# An antibody Fv against a Paenibacillus sigma24 family protein

The target is a specialized sigma24 family protein of DNA-directed RNA polymerase from Paenibacillus, or possibly one domain of it. Its binding site is mostly helical and draws on two separate stretches of sequence, which mix nonpolar and charged side chains.

Target sequence: MNGVADRTIELLRPVEVLCYQVAYYLLGNAADAAAASEEALLAMYRKPCLKSLTEEELHRLAKDTAIRCSLSRAKAIKIEQDQSSLQRL

Starting antibody Fv, heavy-chain and light-chain variable domains: VH: EVQLVQSGAEVKKPGESLKISCKGSGYTVDKVFIGWVRQMPGKGLEWMGMILPQLSLAYYSEKFKVQVTISADKSISTAYLQWSSLKASDTAMYYCARQDVFTQIGLEYWGQGTLVTVSS VL: DIVMTQTPLSLSVTPGQPASISCRSSQSLLNSKGNSFLHWYLQKPGQSPQLLIYEASRRASGVPDRFSGSGSGTDFTLKISRVEAEDVGVYYCMQDIDLPFTFGQGTKVEIK

This is the structural model for those sequences.
């Protein structure tokens, strides 16, 4: 095991920055963007047949997954912020 | 006031290309998606996909992924839905709708619709 | 994809009587904080859809209080306490908790 590199991790390296960039644009801060992009990369890591994708297919999947995870996190942030706003009114 | 104004009705033949538009006005929020919704004659609403115009970042429902292209020109606040080769089954009403990432109100603002008719 | 199922698909209602429409989702529409990402739309004849209810129970701006939404998780209800002629059209539920977003089949409401 230790002598065999994880091919899935190596396949995901080219799209790490892309996932972060999408998340940062949508979420507006580094902490939330890091969390959402890590969730996206983890979700991709768990997909079967990732190794059979072309570079273009992988890039598209990374964008789609980053959008999904960023929107999911934005929904959580929005609801938390709304509850705090109600308390302040 | 937020408005979404779509291009006019289209009558086309199978095999022709088409690009319809949705122009937004009255808003400055930069984290806004423009979605496209199809309604076939006598049928319900189908979500096709959406685009973030600022980054030209599109997400497609799997059903429509190879059938259409969603694009945008942020300089004129316009989103597009495009077919390279129309089929008779593309006959439908097409709506654009706007969703703000942070308000989470769903699809609050809708265009007036563009009727596309594809017939021999 | 999250499947949204509406019942009934058609209603014929005497003016002034109540109406109730059900929407069931194949997966929970709740986020981790307990908010529901379920919205209701009305499409009046010849018009674009318009938002009625968001987050299961919140009325959109300008929507009369005879419209109310309830439910959580996977089971949701839209109620009209007294149906008026202007309420005729097709009602849709829609989820936006997860991509792709999906609509119910629609419920056509007509006046007898």
């Amino acid at each position: 095991m230790n002598g065999v590199a994880d091919r899935t991790i190596e396949l995901l390296r080219p799209v790490e920055v892309l996932c972060y960039q999408v998340a940062y644009y949508l979420l507006g801060n580094a902490a939330d963007a890091a969390a959402a992009s890590e969730e996206a990369l983890l979700a991709m890591y768990r997909k079967p047949c990732l190794k059979s994708l072309t570079e273009e297919e992988l890039h598209r999947l990374a964008k789609d997954t980053a959008i999904r995870c960023s929107l999911s996190r934005a929904k959580a942030i929005k609801i938390e912020q709304d509850q705090s706003s109600l308390q302040r009114l | 006031e937020v408005q979404l104004v779509q291009s006019g009705a289209e009558v086309k033949k199978p095999g022709e290309s088409l690009k319809i538009s949705c122009k937004g006005s009255g808003y400055t929020v930069d984290k806004v998606f423009i979605g496209w919704v199809r309604q076939m004659p006598g049928k319900g609403l189908e979500w096709m996909g959406m685009i973030l115009p600022q980054l030209s970042l599109a997400y497609y429902s799997e059903k429509f992924k190879v059938q259409v292209t969603i694009s945008a020109d942020k300089s004129i606040s316009t989103a597009y839905l495009q077919w390279s080769s129309l089929k008779a089954s593309d006959t439908a009403m097409y709506y654009c709708a706007r969703q703000d990432v942070f308000t989470q109100i769903g699809l609050e603002y809708w265009g007036q619709g563009t009727l596309v008719t594809v017939s021999s | 994809d999250i499947v949204m199922t509406q019942t009934p698909l058609s209603l014929s209602v005497t003016p002034g009587q109540p109406a109730s429409i059900s929407c069931r989702s194949s997966q929970s529409l709740l986020n981790s904080k307990g908010n529901s990402f379920l919205h209701w739309y009305l499409q009046k004849p010849g018009q674009s859809p318009q938002l009625l209810i968001y987050e299961a129970s919140r009325r959109a701006s300008g929507v009369p209080d005879r419209f109310s939404g309830s439910g959580s998780g996977t089971d949701f209800t839209l109620k009209i306490s007294r149906v008026e002629a202007e309420d005729v059209g097709v009602y849709y539920c829609m989820q936006d908790i997860d991509l792709p977003f999906t609509f119910g089949q629609g419920t056509k409401v007509e006046i007898k």

Residues are numbered sequentially along each chain, without an antibody numbering scheme. All structures and binding outcomes here are computational estimates, and none has been measured. Each trial mutates the running best, initially the starting design, and is compared with it.

## The heavy-chain loops and their light-chain neighbours

In trial 1, the heavy-chain L57F variant is predicted to bind the target about as tightly as the running best. The leucine, in CDR-H2, rests against target V22, K63 and I67, whereas the phenylalanine meets D64, I67 and R68 in a shifted pose. Heavy-chain K31 and L55 gain hydrogen bonds, while heavy-chain F33, L52 and Y59 lose packing. These changes seem to cancel, and the leucine stays.

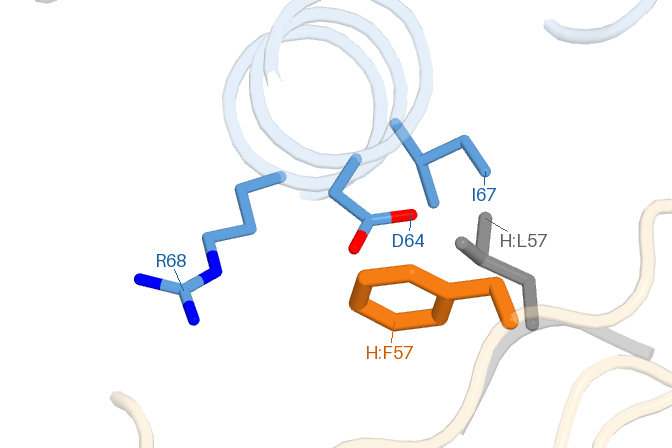
Heavy-chain L57F beside target D64, I67 and R68, with the old side chain gray, the new one orange and target residues blue. The close-ups each come from a single predicted structure, whose polar contacts are dashed; the discussion ignores those that don't recur across predictions.

For trial 2, consider heavy-chain Q104W with light-chain N31D. Predicted affinity falls far below that of the running best. In CDR-H3, the tryptophan gives up the glutamine's hydrogen bond to the target A74 backbone and lies against target L71 and K75. In CDR-L1, the asparagine only brushes target K75 and A76, and the aspartate only brushes I79. The pose also moves, and this trial alone cannot say which mutation is responsible.

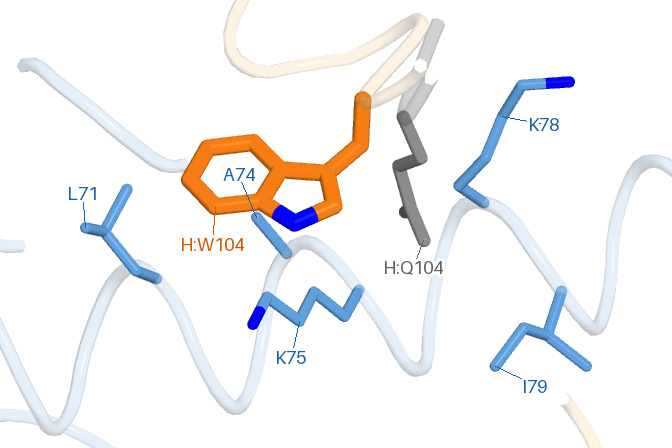
Heavy-chain Q104W with target L71, A74, K75, K78 and I79.

In trial 3, heavy-chain Q104W alone leaves predicted binding essentially unchanged. The ring packs against target A74, K75 and K78, perhaps making up for the lost hydrogen bond, and the mutation is not carried forward. The comparison points to light-chain N31D, alone or in combination with the tryptophan, as the source of the loss in trial 2.

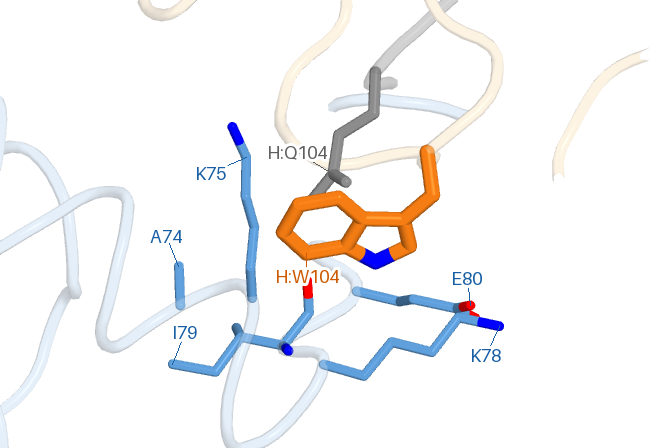
Heavy-chain Q104W with target A74, K75, K78, I79 and E80.

## Around target K75 and R68

Trial 4, the light-chain K33Y/F37Q variant, is one to drop, with worse predicted binding. Both positions lie in CDR-L1. The tyrosine reaches target I79 where the lysine has no stable partner, but the glutamine loses the phenylalanine's contact with target K75, and the pose shifts. Lysine has a long hydrocarbon stem that an aromatic ring can cover, so uncovering it may cost more than the tyrosine adds.

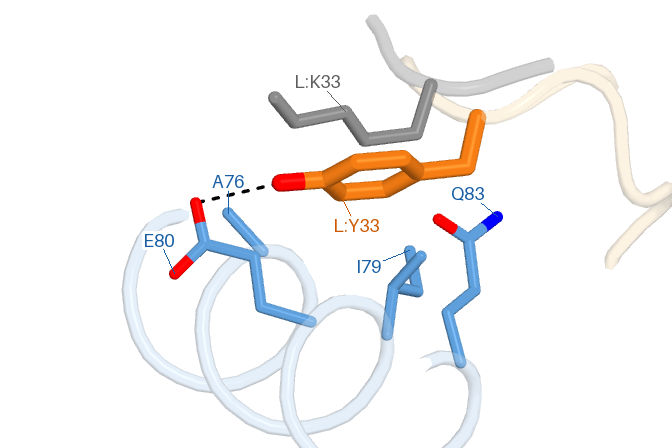
Light-chain K33Y with target A76, I79, E80 and Q83.

In trial 5, the complex with the light-chain D98S/L99T variant is predicted to be far weaker than that of the running best. Both original CDR-L3 residues hold target R68, the aspartate through a salt bridge and the leucine through packing and a backbone hydrogen bond. The variant cannot be placed reliably on the target, so its contacts are unknown. Removing a complementary charge and nonpolar bulk together is a plausible cause.

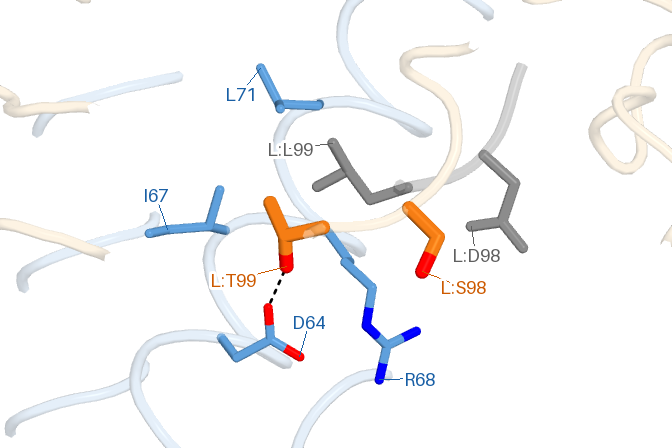
Light-chain D98S/L99T with target D64, I67, R68 and L71.

For trial 6, consider heavy-chain D30N/L55K/Y59R with light-chain N35S. Computed affinity is greatly lowered. In the running best, heavy-chain L55 lies against target Y25, and heavy-chain Y59 covers target D64 and I67 while hydrogen bonding to R68. The other two positions make little or no contact. No dependable pose emerges, but positive charges may be poor substitutes for these packing residues, especially beside a target arginine.

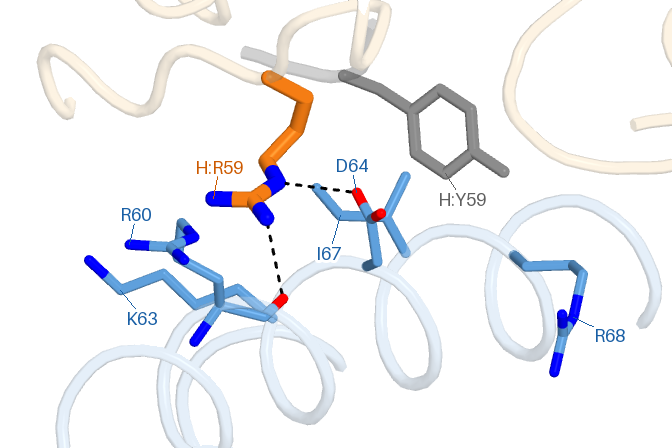
Heavy-chain Y59R with target R60, K63, D64, I67 and R68.

In trial 7, light-chain F37E weakens predicted binding. The glutamate still lies against target K75 but forms no salt bridge with it. Heavy-chain Q104 loses its packing on that lysine, while heavy-chain F102 picks up target A74. This single mutation suggests that a ring serves better here than an opposite charge.

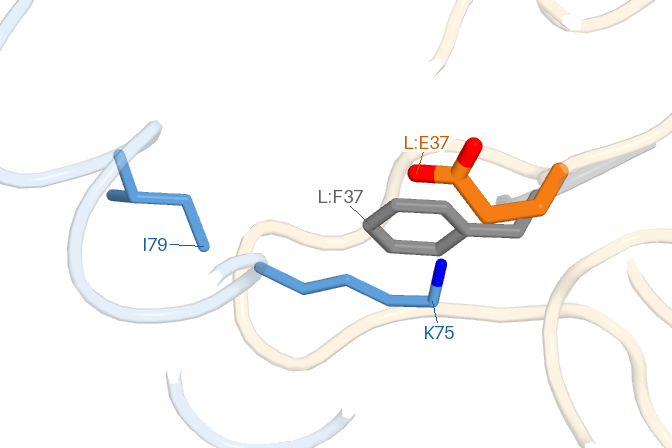
Light-chain F37E with target K75 and I79.

Trial 8, heavy-chain Y59I/Q104Y with light-chain N31D/D98Y, is discarded, as it is predicted to bind far worse. It removes both side chains that make polar bonds to target R68, replaces the glutamine that bonds to the target A74 backbone, and repeats the CDR-L1 aspartate. The modelled pose is too uncertain to show new contacts, and the loss cannot be assigned to any one mutation.

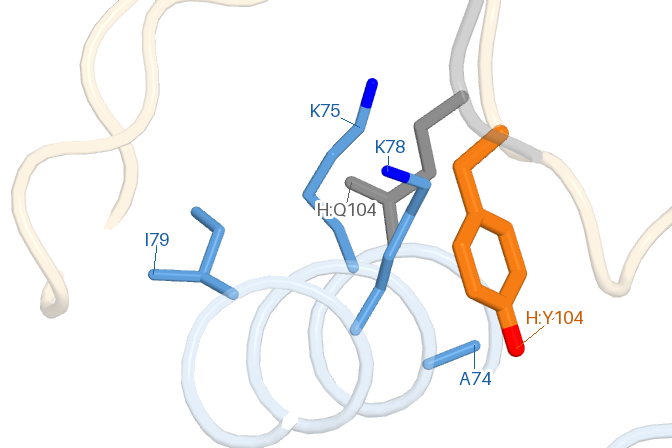
Heavy-chain Q104Y with target A74, K75, K78 and I79.

## CDR-L1 and the surface around target I79

In trial 9, the light-chain N31F/I97W variant is predicted to bind more tightly than the running best and takes its place. Where the asparagine only grazes the helix, the phenylalanine packs against target K75, A76 and I79. In CDR-L3, the isoleucine's packing on target K75 gives way to a hydrogen bond from the tryptophan's backbone, and heavy-chain F102 gains contact with target A74. Covering an alanine, an isoleucine and a lysine stem with a ring is an appealing explanation, although neither mutation is tested alone.

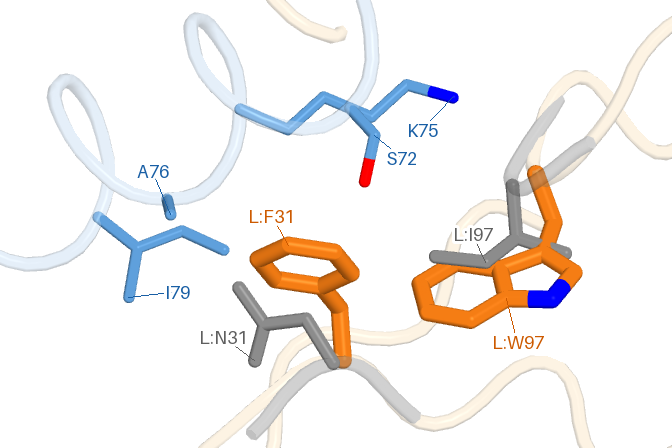
Light-chain N31F/I97W with target S72, K75, A76 and I79.

For trial 10, consider heavy-chain Q54N/Y59T with light-chain F31M/K33T. Relative to the new running best, predicted affinity is much lower. Heavy-chain N54 adds a hydrogen bond to target Y25, and heavy-chain T59 bonds to target D64 in place of R68. Light-chain M31 keeps target A76 and I79 but loses K75, while light-chain T33 touches target I79 as well as Q83. Losing two aromatic rings may outweigh the new contacts, so added hydrogen bonds are no guarantee of improvement.

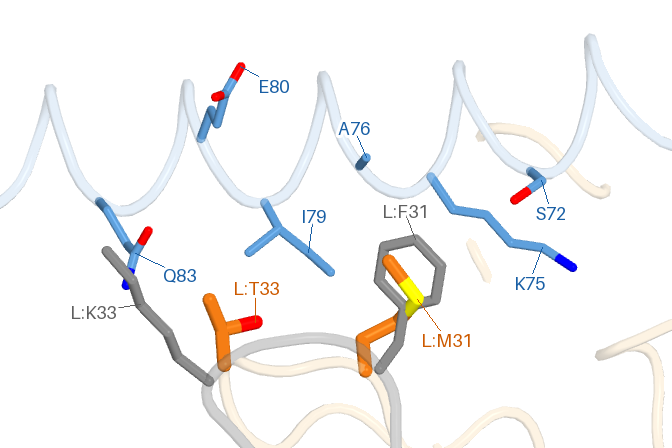
Light-chain F31M/K33T with target K75, A76, I79 and Q83.

In trial 11, heavy-chain A58S with light-chain F31D/F37Y/W97Y greatly weakens modelled binding. Heavy-chain position 58 stays peripheral, light-chain Y97 keeps the backbone hydrogen bond to target K75, and light-chain Y37 adds a bond to that lysine's backbone. Light-chain D31, however, hardly reaches the target, and light-chain N35 loses contact with target I79. The lost packing around that isoleucine is the likeliest cause.

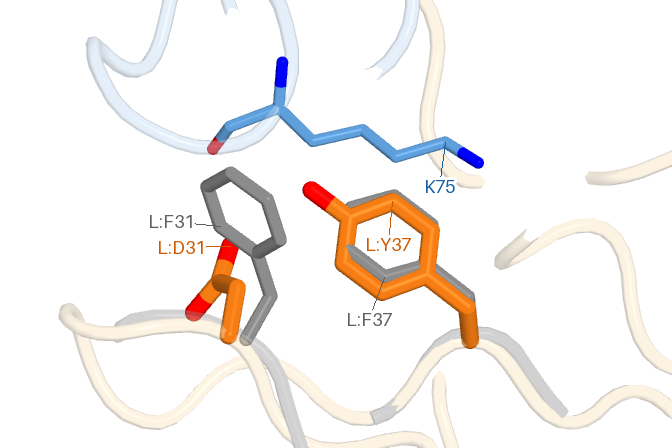
Light-chain F31D/F37Y with target K75.

Trial 12, the light-chain N35Y variant, is a keeper: it is predicted to bind better and becomes the running best. Both side chains touch target I79, but tyrosine offers it a broader surface. Light-chain K33 now reaches the same isoleucine, and light-chain D98 gains packing on target R68, though light-chain W97 loses its backbone hydrogen bond. The gain belongs to this one mutation and may reflect fuller coverage of target I79.

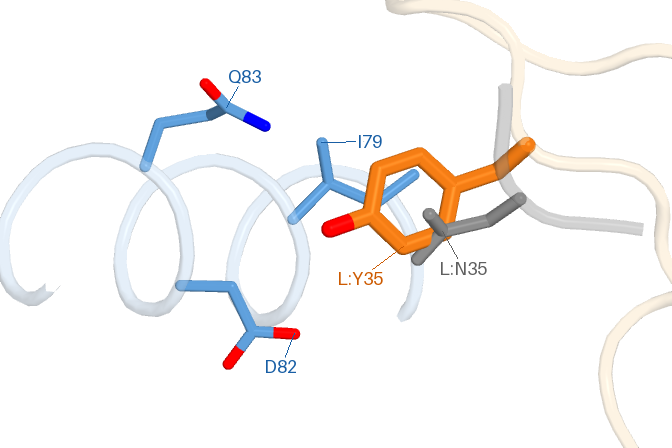
Light-chain N35Y with target I79, D82 and Q83.

For trial 13, consider heavy-chain E108K with light-chain F31D/Y35K/F37Y. Expected affinity drops sharply. The heavy-chain position has no lasting contact before or after, but all three light-chain positions lose their packing on target I79. Light-chain K35 also brings a positive charge close to target K78. New contacts from heavy-chain F102 and light-chain W97 apparently cannot offset the lost coverage and likely repulsion.

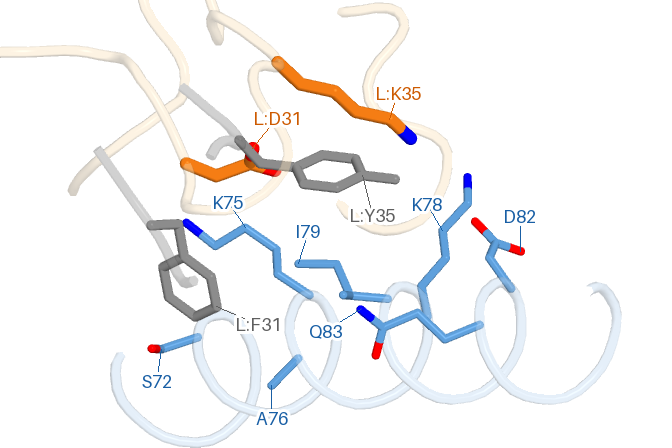
Light-chain F31D/Y35K with target K75, A76, K78, I79 and D82.

## The heavy-chain loops from target K78 to Y25

In trial 14, the variant combining heavy-chain A58K/T103Q/Q104E with light-chain Y35W is predicted to bind far less tightly than the running best. Heavy-chain position 58 remains marginal, heavy-chain 103 loses a faint contact with target K78, and heavy-chain E104 keeps K78 but lets go of K75. The tryptophan still covers target I79, although light-chain K33 no longer does. These modest changes do not readily explain so large a loss.

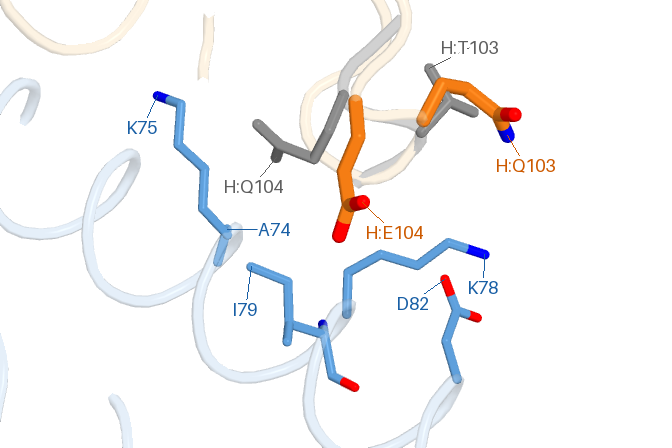
Heavy-chain T103Q/Q104E with target A74, K75, K78, I79 and D82.

In trial 15, heavy-chain L55V/Y59R severely weakens predicted binding. In the running best, the leucine rests on target Y25 and the tyrosine on target D64. The variant has no trustworthy pose. As in trial 6, an arginine may be unwelcome near target K63 and R68 despite the nearby aspartate, but both trials also replace heavy-chain L55, so the effects cannot be separated.

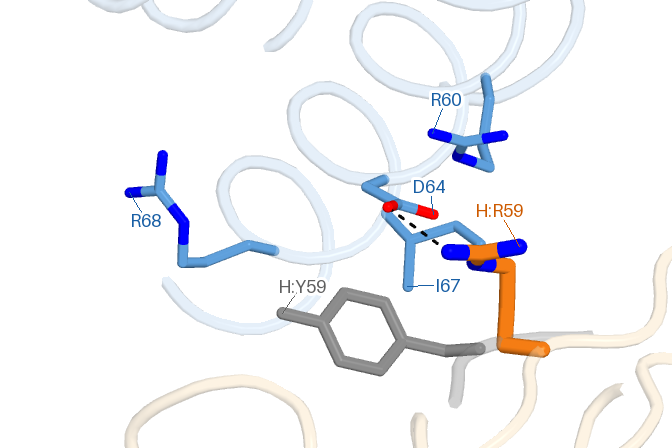
Heavy-chain Y59R with target R60, D64, I67 and R68.

Trial 16, the heavy-chain F33N/P53L/Q99L/F102K variant, is kept, with better predicted binding. Heavy-chain N33, in CDR-H1, trades packing on target L26 for a hydrogen bond to target Y25. The backbone of heavy-chain L53 also bonds to that tyrosine, as do heavy-chain Q54 and the V32 backbone. Replacing proline frees a backbone amide and may let the loop adjust.

In CDR-H3, heavy-chain L99 just reaches target L71, and heavy-chain K102 only skims target K78, giving up the phenylalanine's packing on L27 and A74. Heavy-chain L52 takes over contact with target I67 from heavy-chain L57. The hydrogen bonds around target Y25 plausibly outweigh the lost packing, but the four mutations can only be credited together.

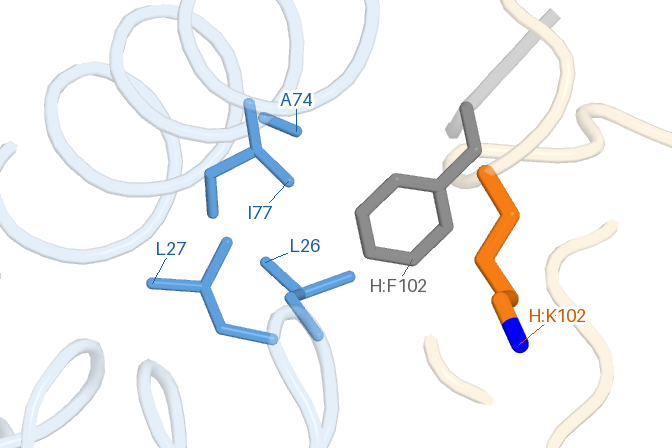
Heavy-chain F102K with target L26, L27, A74 and I77.

## The whole interface

The best design overall is that of trial 16, carrying heavy-chain F33N/P53L/Q99L/F102K and light-chain N31F/N35Y/I97W. It is predicted to bind far better than the start, with a confidently modelled interface.

Final sequence: VH: EVQLVQSGAEVKKPGESLKISCKGSGYTVDKVNIGWVRQMPGKGLEWMGMILLQLSLAYYSEKFKVQVTISADKSISTAYLQWSSLKASDTAMYYCARLDVKTQIGLEYWGQGTLVTVSS VL: DIVMTQTPLSLSVTPGQPASISCRSSQSLLFSKGYSFLHWYLQKPGQSPQLLIYEASRRASGVPDRFSGSGSGTDFTLKISRVEAEDVGVYYCMQDWDLPFTFGQGTKVEIK

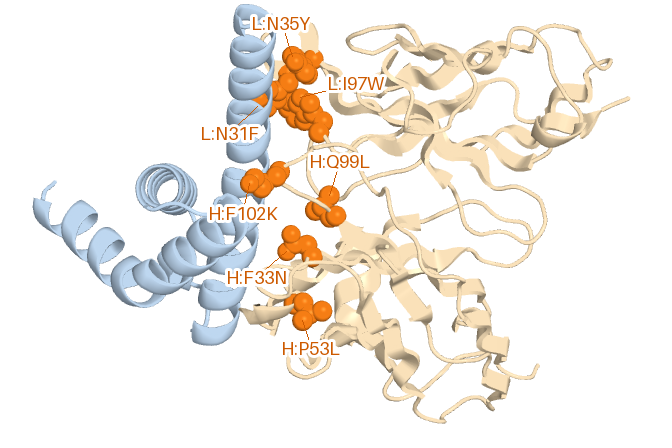
The final complex, with the target pale blue, the binder pale orange and side chains that differ from the start as orange spheres.

Over target K75, A76 and I79, the predictions favor aromatic side chains: light-chain F31, Y35 and F37. The last two have support from single mutations, and in the final model light-chain Y35 also hydrogen bonds to target D82. Nearby, heavy-chain position 104 accepts glutamine or, at least in the starting design, tryptophan.

Around target R68, they favor keeping the acidic light-chain D98, the nonpolar light-chain L99 and the ring and hydroxyl of heavy-chain Y59. Around target Y25, they favor packing from heavy-chain L52 and L55, with hydrogen bonds from heavy-chain N33, Q54 and the neighbouring backbone.

The predictions disfavor acidic residues at light-chain 31 and 37, lysine at light-chain 35, and replacement of heavy-chain L55, heavy-chain Y59 or light-chain D98, although most of this evidence comes from combined mutations. Charged as this site is, the favored designs cover its nonpolar patches with rings and keep the existing salt bridge to target R68.